# Shaping a minibinder for a Streptomycetaceae ATP-binding protein

The target is an ATP-binding protein from Streptomycetaceae, or possibly one domain of it. Its binding site spans a face of β-strands, the neighboring loops and a short stretch of helix.

Target sequence: MVSTVADERAPAIPGFYLTERPGGFAVHMHSSAEHLRRVRHMTRRALCEAGVAAEVTETAQLVASELIGNAVAWCGPFVPLVVEVVAEPVAVSVKVHDPDAEHLPRRCAAPMDDPGAESGRGLALLDLLAPGWHTVITPVGKQIRCRVPYRRGRARA

Starting minibinder, 66 residues: QKKYTFNFGDDDNSKMTVLSDEILPDGTRKLVVEAPLDVILKITYFIDKKKGQYRAEYSVELAPVQ

All structures and binding effects described here are computed; none is measured. Each mutant is made from the parent sequence, the best design so far, and replaces it only by coming out ahead. Target residues are always marked as such; all others are the binder's.

## The strand face and its borders

What does F8L/R55Y do? F8 rests on target V82 and H97, while R55 grazes target F78 and P80.

Prediction: The pair is predicted to improve binding and is carried forward. L8 keeps those contacts and a backbone hydrogen bond to target Q143, and now also packs against that glutamine. Y55 stays peripheral, though either change could be responsible.

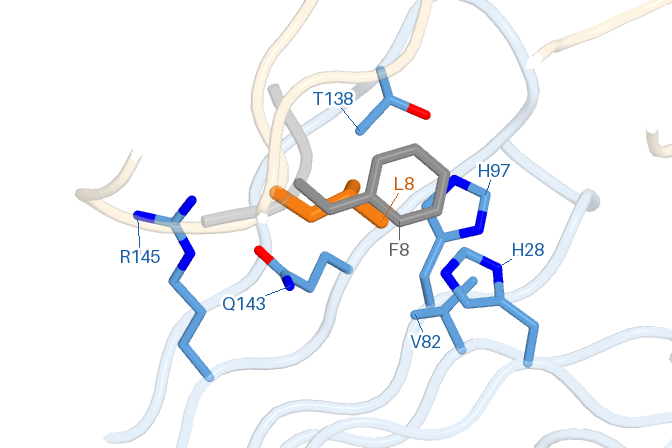
F8L beside target V82, H97 and Q143, with the old side chain gray, the new orange and the target blue. These views use one predicted model apiece and draw its polar contacts as dashes; the description keeps to bonds found in a majority of the models.

What about L8E/A56G? L8 lies against target V82, H97 and Q143, and A56 against target P80.

Prediction: Predicted binding is reduced. The binder shifts, E8 only brushes target R145, and G56 trades packing for backbone hydrogen bonds. A charge probably suits leucine's partly nonpolar site poorly, and glycine may loosen its strand.

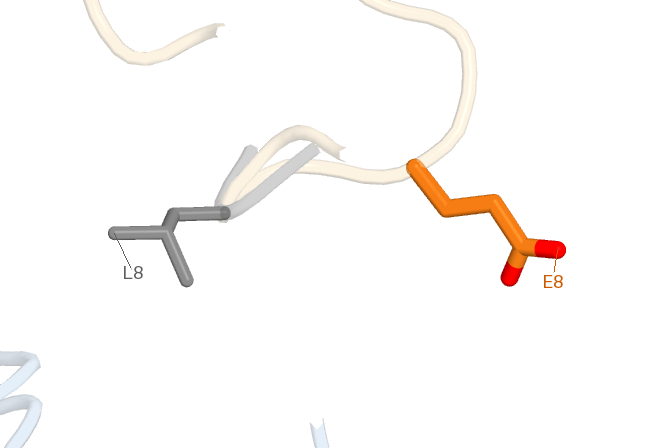
L8E, with the old binder laid onto the new pose and no target residue near enough to draw.

How does D38S/Y45F/Y54V fare? D38 has no lasting contact, Y45 touches target P80, P99 and V140, and Y54 meets target C75, P99 and D100.

Prediction: The mutant is predicted to bind far worse. F45 loses target V140, and V54 loses target D100 despite gaining other contacts. Removing a ring and both hydroxyls may leave this patch poorly covered.

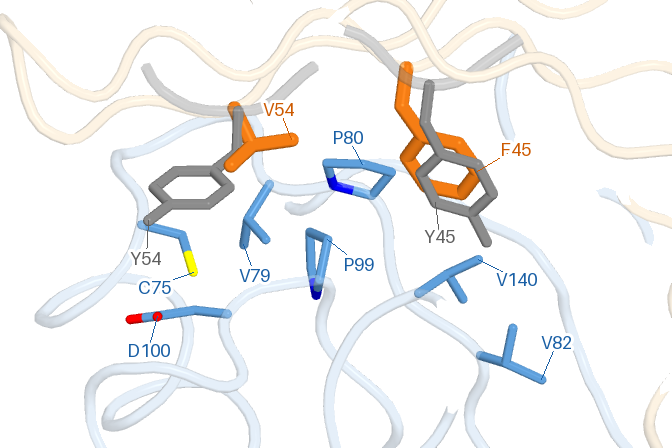
Y54V and Y45F near target C75, P80, P99, D100 and V140.

What follows from S14T/Y58W? S14 skims target R21 and E84. Y58 contacts target G15, Y17 and M29 and hydrogen-bonds to the target backbone at M29 and H30.

Prediction: These changes are predicted to impair binding. T14 gains hydrogen bonds to target R21 and E84. W58 packs broadly but loses the backbone bonds, which may matter more.

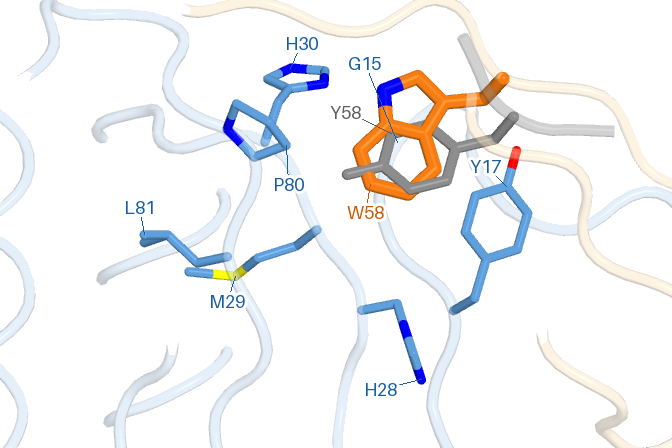
Y58W among target Y17, H28, M29 and H30.

## Around target R21, V82 and E84

What happens with N13E/S14I/K49P? The N13 backbone bonds to target R21, S14 lightly touches target R21 and E84, and K49 forms a salt bridge with target E102.

Prediction: Predicted binding is improved, and all three changes join the parent sequence. E13 forms a salt bridge with target R21, as does D10 with target K95. I14 settles against target A26, V82 and E84, and P49 still touches target E102. The added packing and charge pairing plausibly outweigh the lost bridge.

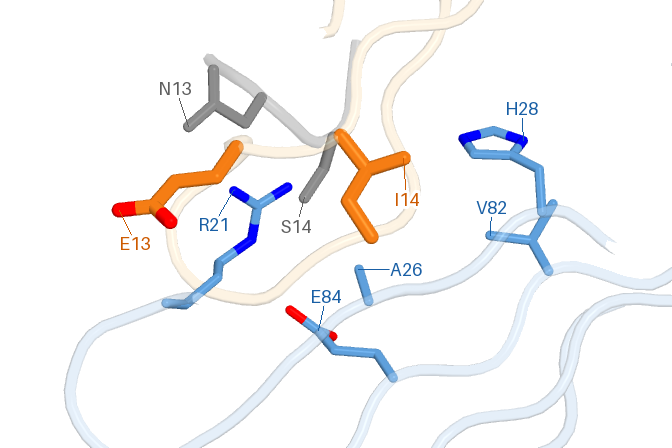
S14I and N13E beside target R21, A26, V82 and E84.

Does D10S/G52K matter? D10 pairs with target K95 but sits near the like charges of target E84 and E88. G52 grazes target W74 and C75.

Prediction: Predicted binding is essentially unchanged, so the parent sequence stays. S10 hydrogen-bonds to target E84 and K95, perhaps an even trade for the salt bridge, while K52 remains marginal.

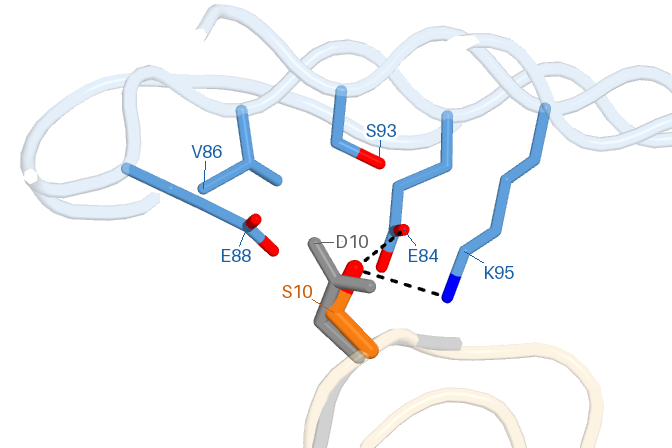
D10S near target E84, E88 and K95.

And D10M/E13N, which replaces the salt-bridge partners of target K95 and R21?

Prediction: The mutant comes out about level in the prediction. Both new residues make only glancing contact, suggesting that these bridges together bring little net benefit here, possibly because D10 also carries repulsion.

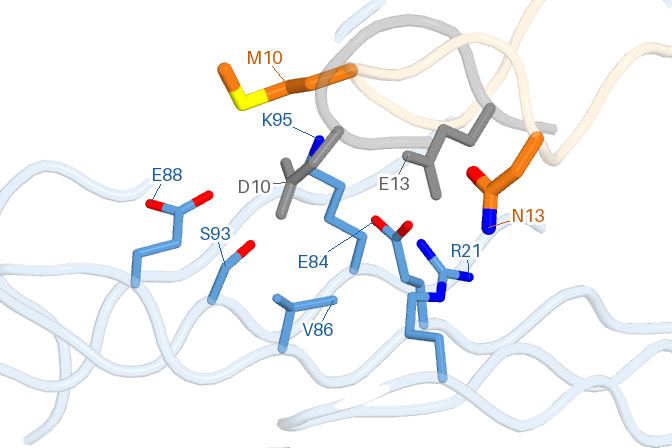
D10M and E13N near target R21, E84 and K95.

Where does L8V/Q53I/V60I land? L8 contacts target V82, H97 and Q143, Q53 has no steady partner, and V60 touches target Y17.

Prediction: It is predicted to bind worse. I60 keeps its contact and I53 gains none. V8 retains the backbone bond but no longer packs against target Q143, so valine may be too short.

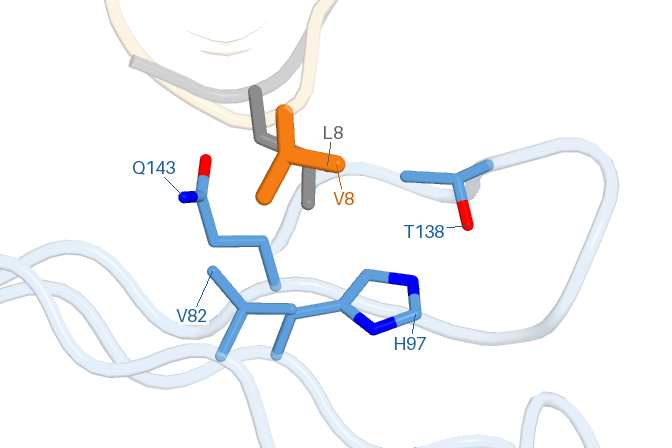
L8V beside target V82, H97 and Q143.

What if the same well-packed L8 and unengaged Q53 undergo L8S/Q53Y?

Prediction: Predicted binding is sharply reduced. The binder moves, S8 hydrogen-bonds to target E88 and K95, and D10 loses its salt bridge; Y53 stays unengaged. A small polar residue at position 8 seems unable to hold the original site.

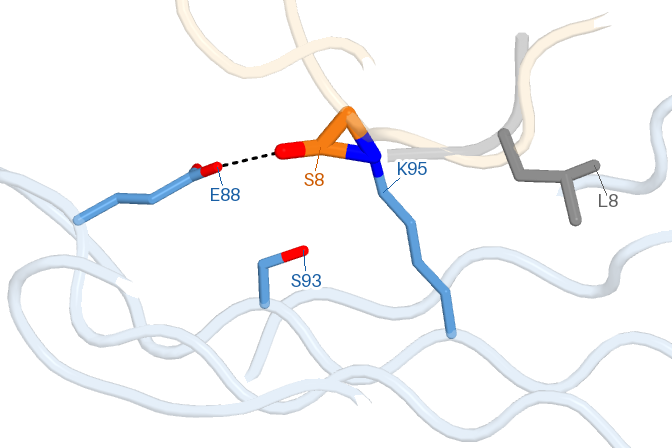
L8S near target E88, S93 and K95, with the old binder laid onto the new pose.

How about L8F/D10S/L31I/E61I? L8 occupies that same site, D10 pairs with target K95, L31 skims target P139 and V140, and E61 has no stable contact.

Prediction: The combination is predicted to boost binding and becomes the parent sequence. F8 covers target V82, H97 and Q143, while G9 now supplies the backbone bond to that glutamine. S10 hydrogen-bonds to target R21, E84 and K95, I31 rests on target V140, and I61 remains free. Earlier mutants containing F8L and D10S were ahead and level respectively, so the gain may depend on context or on the other changes.

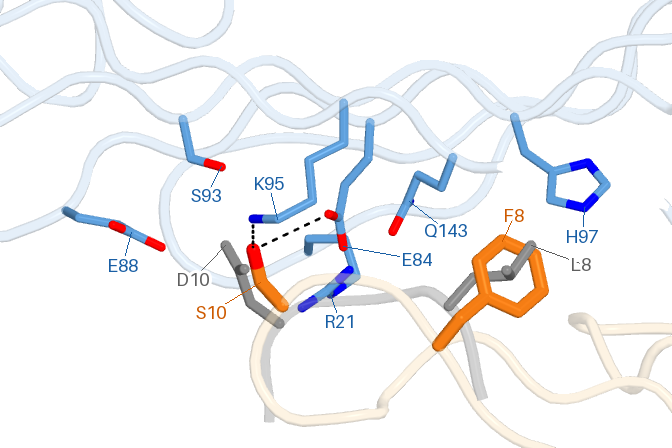
L8F and D10S among target R21, E84, K95, H97 and Q143.

## Aromatic contacts and the surrounding loops

What does E13W/G52I/Y58W bring? E13 pairs with target R21, G52 brushes target C75, and Y58 bonds to the target backbone at M29 and H30.

Prediction: This mutant comes out far behind in the prediction. W13 spreads over the surface around target R21 without a salt bridge, and I52 scarcely engages. W58 again loses the backbone bonds, which suggests a role for the tyrosine hydroxyl.

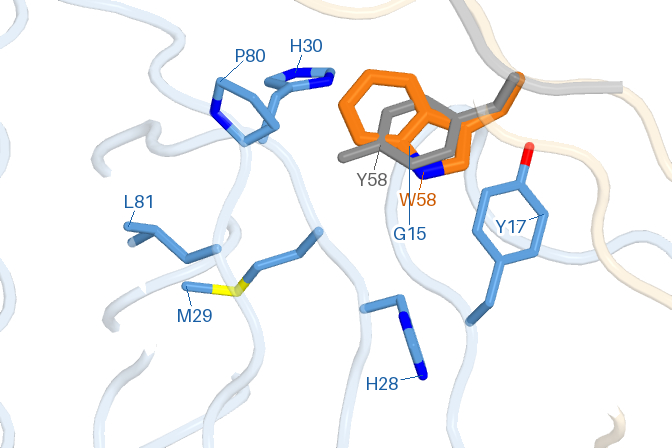
Y58W beside target Y17, M29, H30 and P80.

How does F6L/F8Y/I47R/Y54E compare? F6 lies on target P139 and V140, and F8 on target V82, H97 and Q143. I47 and Y54 share target P99, and Y54 also hydrogen-bonds to target D100.

Prediction: It is predicted to bind much worse. The binder cannot be placed reliably, so its new contacts are unknown. Putting charges at two packing positions is one possible cause.

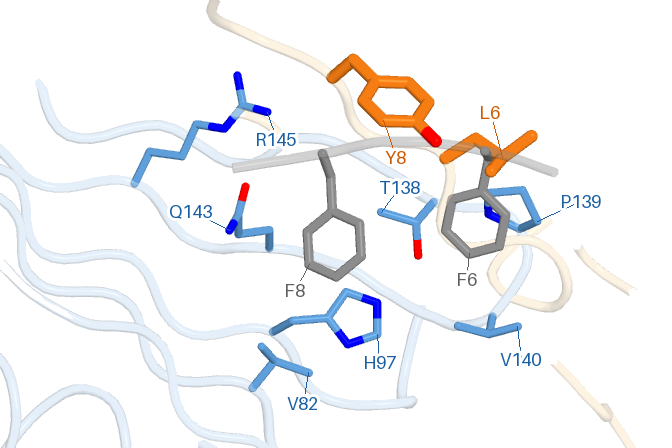
F8Y and F6L laid onto the earlier pose, near target V82, H97, P139 and V140.

What is the effect of S10D/E13N/I61F? S10 bonds to target R21, E84 and K95, E13 pairs with target R21, and I61 has no regular partner.

Prediction: Predicted binding is greatly reduced. D10 and N13 hardly reach the target and G9 loses its bond, although F61 finds target A6. The loop's hydrogen-bond network may matter more in this parent sequence, since earlier mutants at positions 10 and 13 came out level.

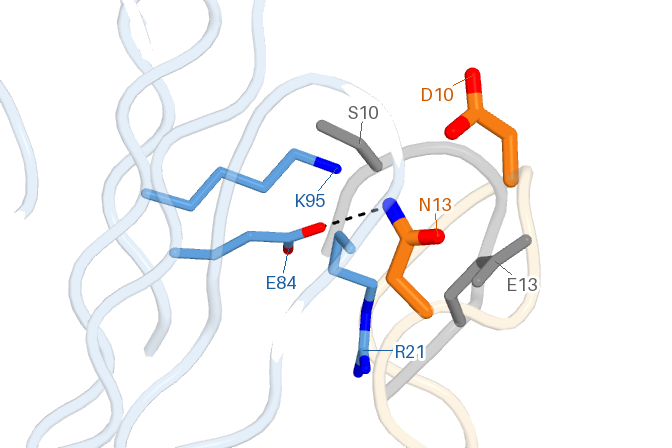
S10D and E13N near target R21, E84 and K95, with the old binder laid onto the new pose.

What comes of L37F/Y45L/G52W? L37 touches target H28, Y45 covers target P80 and P99, and G52 just reaches target C75.

Prediction: The changes are predicted to diminish binding severely. No trustworthy arrangement emerges, so contacts cannot explain the loss.

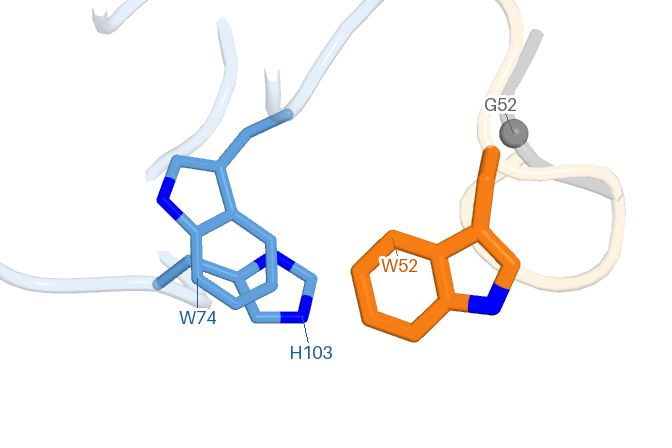
G52W laid onto the earlier pose, near target W74 and H103.

And Y54P/S59D? Y54 sits against target C75, P99 and D100, whereas S59 has no persistent contact.

Prediction: The pair is predicted to impair binding strongly. P54 loses both packing and hydrogen bonding with target D100, D59 gains nothing, and bonds from G9 and S10 disappear. Proline, lacking a backbone NH, may also distort the strand.

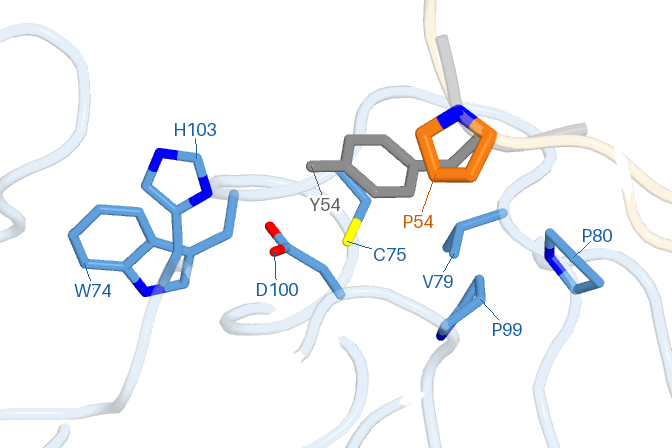
Y54P beside target C75, P99 and D100.

What about E13N/L41R/Y54R? E13 pairs with target R21, L41 rests on target Y17 and H28, and Y54 bonds to target D100.

Prediction: The mutant is predicted to bind far worse. R54 forms a salt bridge with target D100, but the binder shifts and N13 and R41 lose steady contact. The new bridge apparently cannot make up for the packing and bonds lost elsewhere.

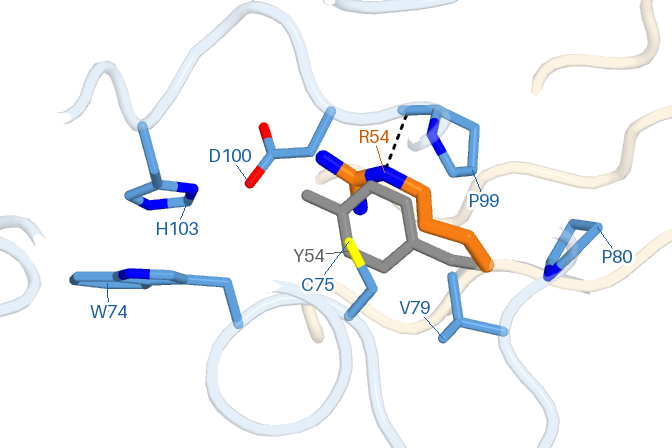
Y54R near target C75, P99 and D100.

How does F6I/P49N/A56V turn out? F6 contacts target P139 and V140, P49 target E102, and A56 target P80.

Prediction: It comes out well behind in the prediction, by a large margin. N49 and V56 keep their partners, but I6 loses target V140, the binder moves, and F8 and G9 let go of target Q143. Less reach at position 6 or more bulk at 56 could be responsible.

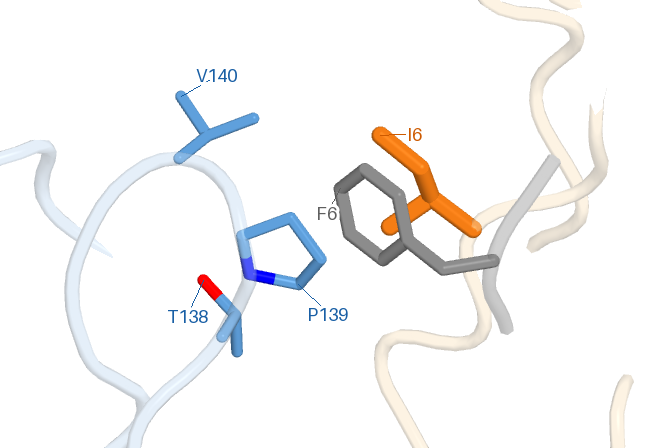
F6I beside target T138, P139 and V140.

What does E13A/I14N/G52K do? E13 pairs with target R21, I14 lies against target V82 and E84, and G52 skims target C75.

Prediction: Predicted binding is reduced. A13 and N14 retain only faint contacts, while K52 reaches target W74. Lost nonpolar packing at position 14 is a plausible cause, perhaps alongside the missing salt bridge.

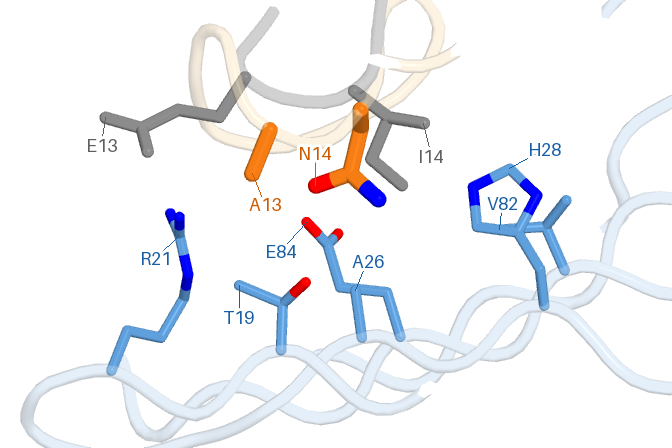
I14N and E13A near target R21, A26, V82 and E84.

## The whole interface

The best design is the L8F/D10S/L31I/E61I mutant, which is predicted to bind far better than the starting minibinder. With F8 restored, its net changes are D10S/N13E/S14I/L31I/K49P/R55Y/E61I.

Final sequence: QKKYTFNFGSDDEIKMTVLSDEILPDGTRKIVVEAPLDVILKITYFIDPKKGQYYAEYSVILAPVQ

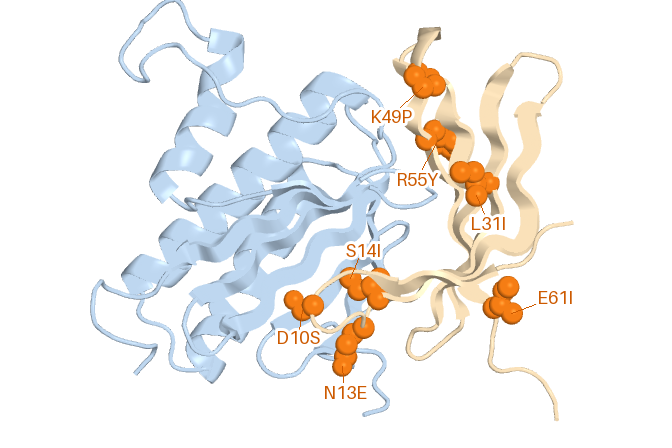
The final complex, with the target pale blue, the binder pale orange and side chains that differ from the start as orange spheres.

Because the changes came in groups, preferences at single positions are inferences. The predictions favor a broad nonpolar surface: phenylalanine or leucine at position 8 over target V82 and H97, I14 beside target V82, F6 and I31 at target V140, and L41 at target Y17 and H28. They also favor keeping Y45 and a small A56 against target P80, Y54 at target P99 and D100, and Y58 bonded to the target backbone at M29 and H30. In the loop facing target R21, E84 and K95, polar S10 and E13 suit the final design.

The predictions argue against short or charged residues at position 8, charges at nonpolar packing positions, and replacement of the tyrosines at 45, 54 and 58, even when the substitute makes new contacts.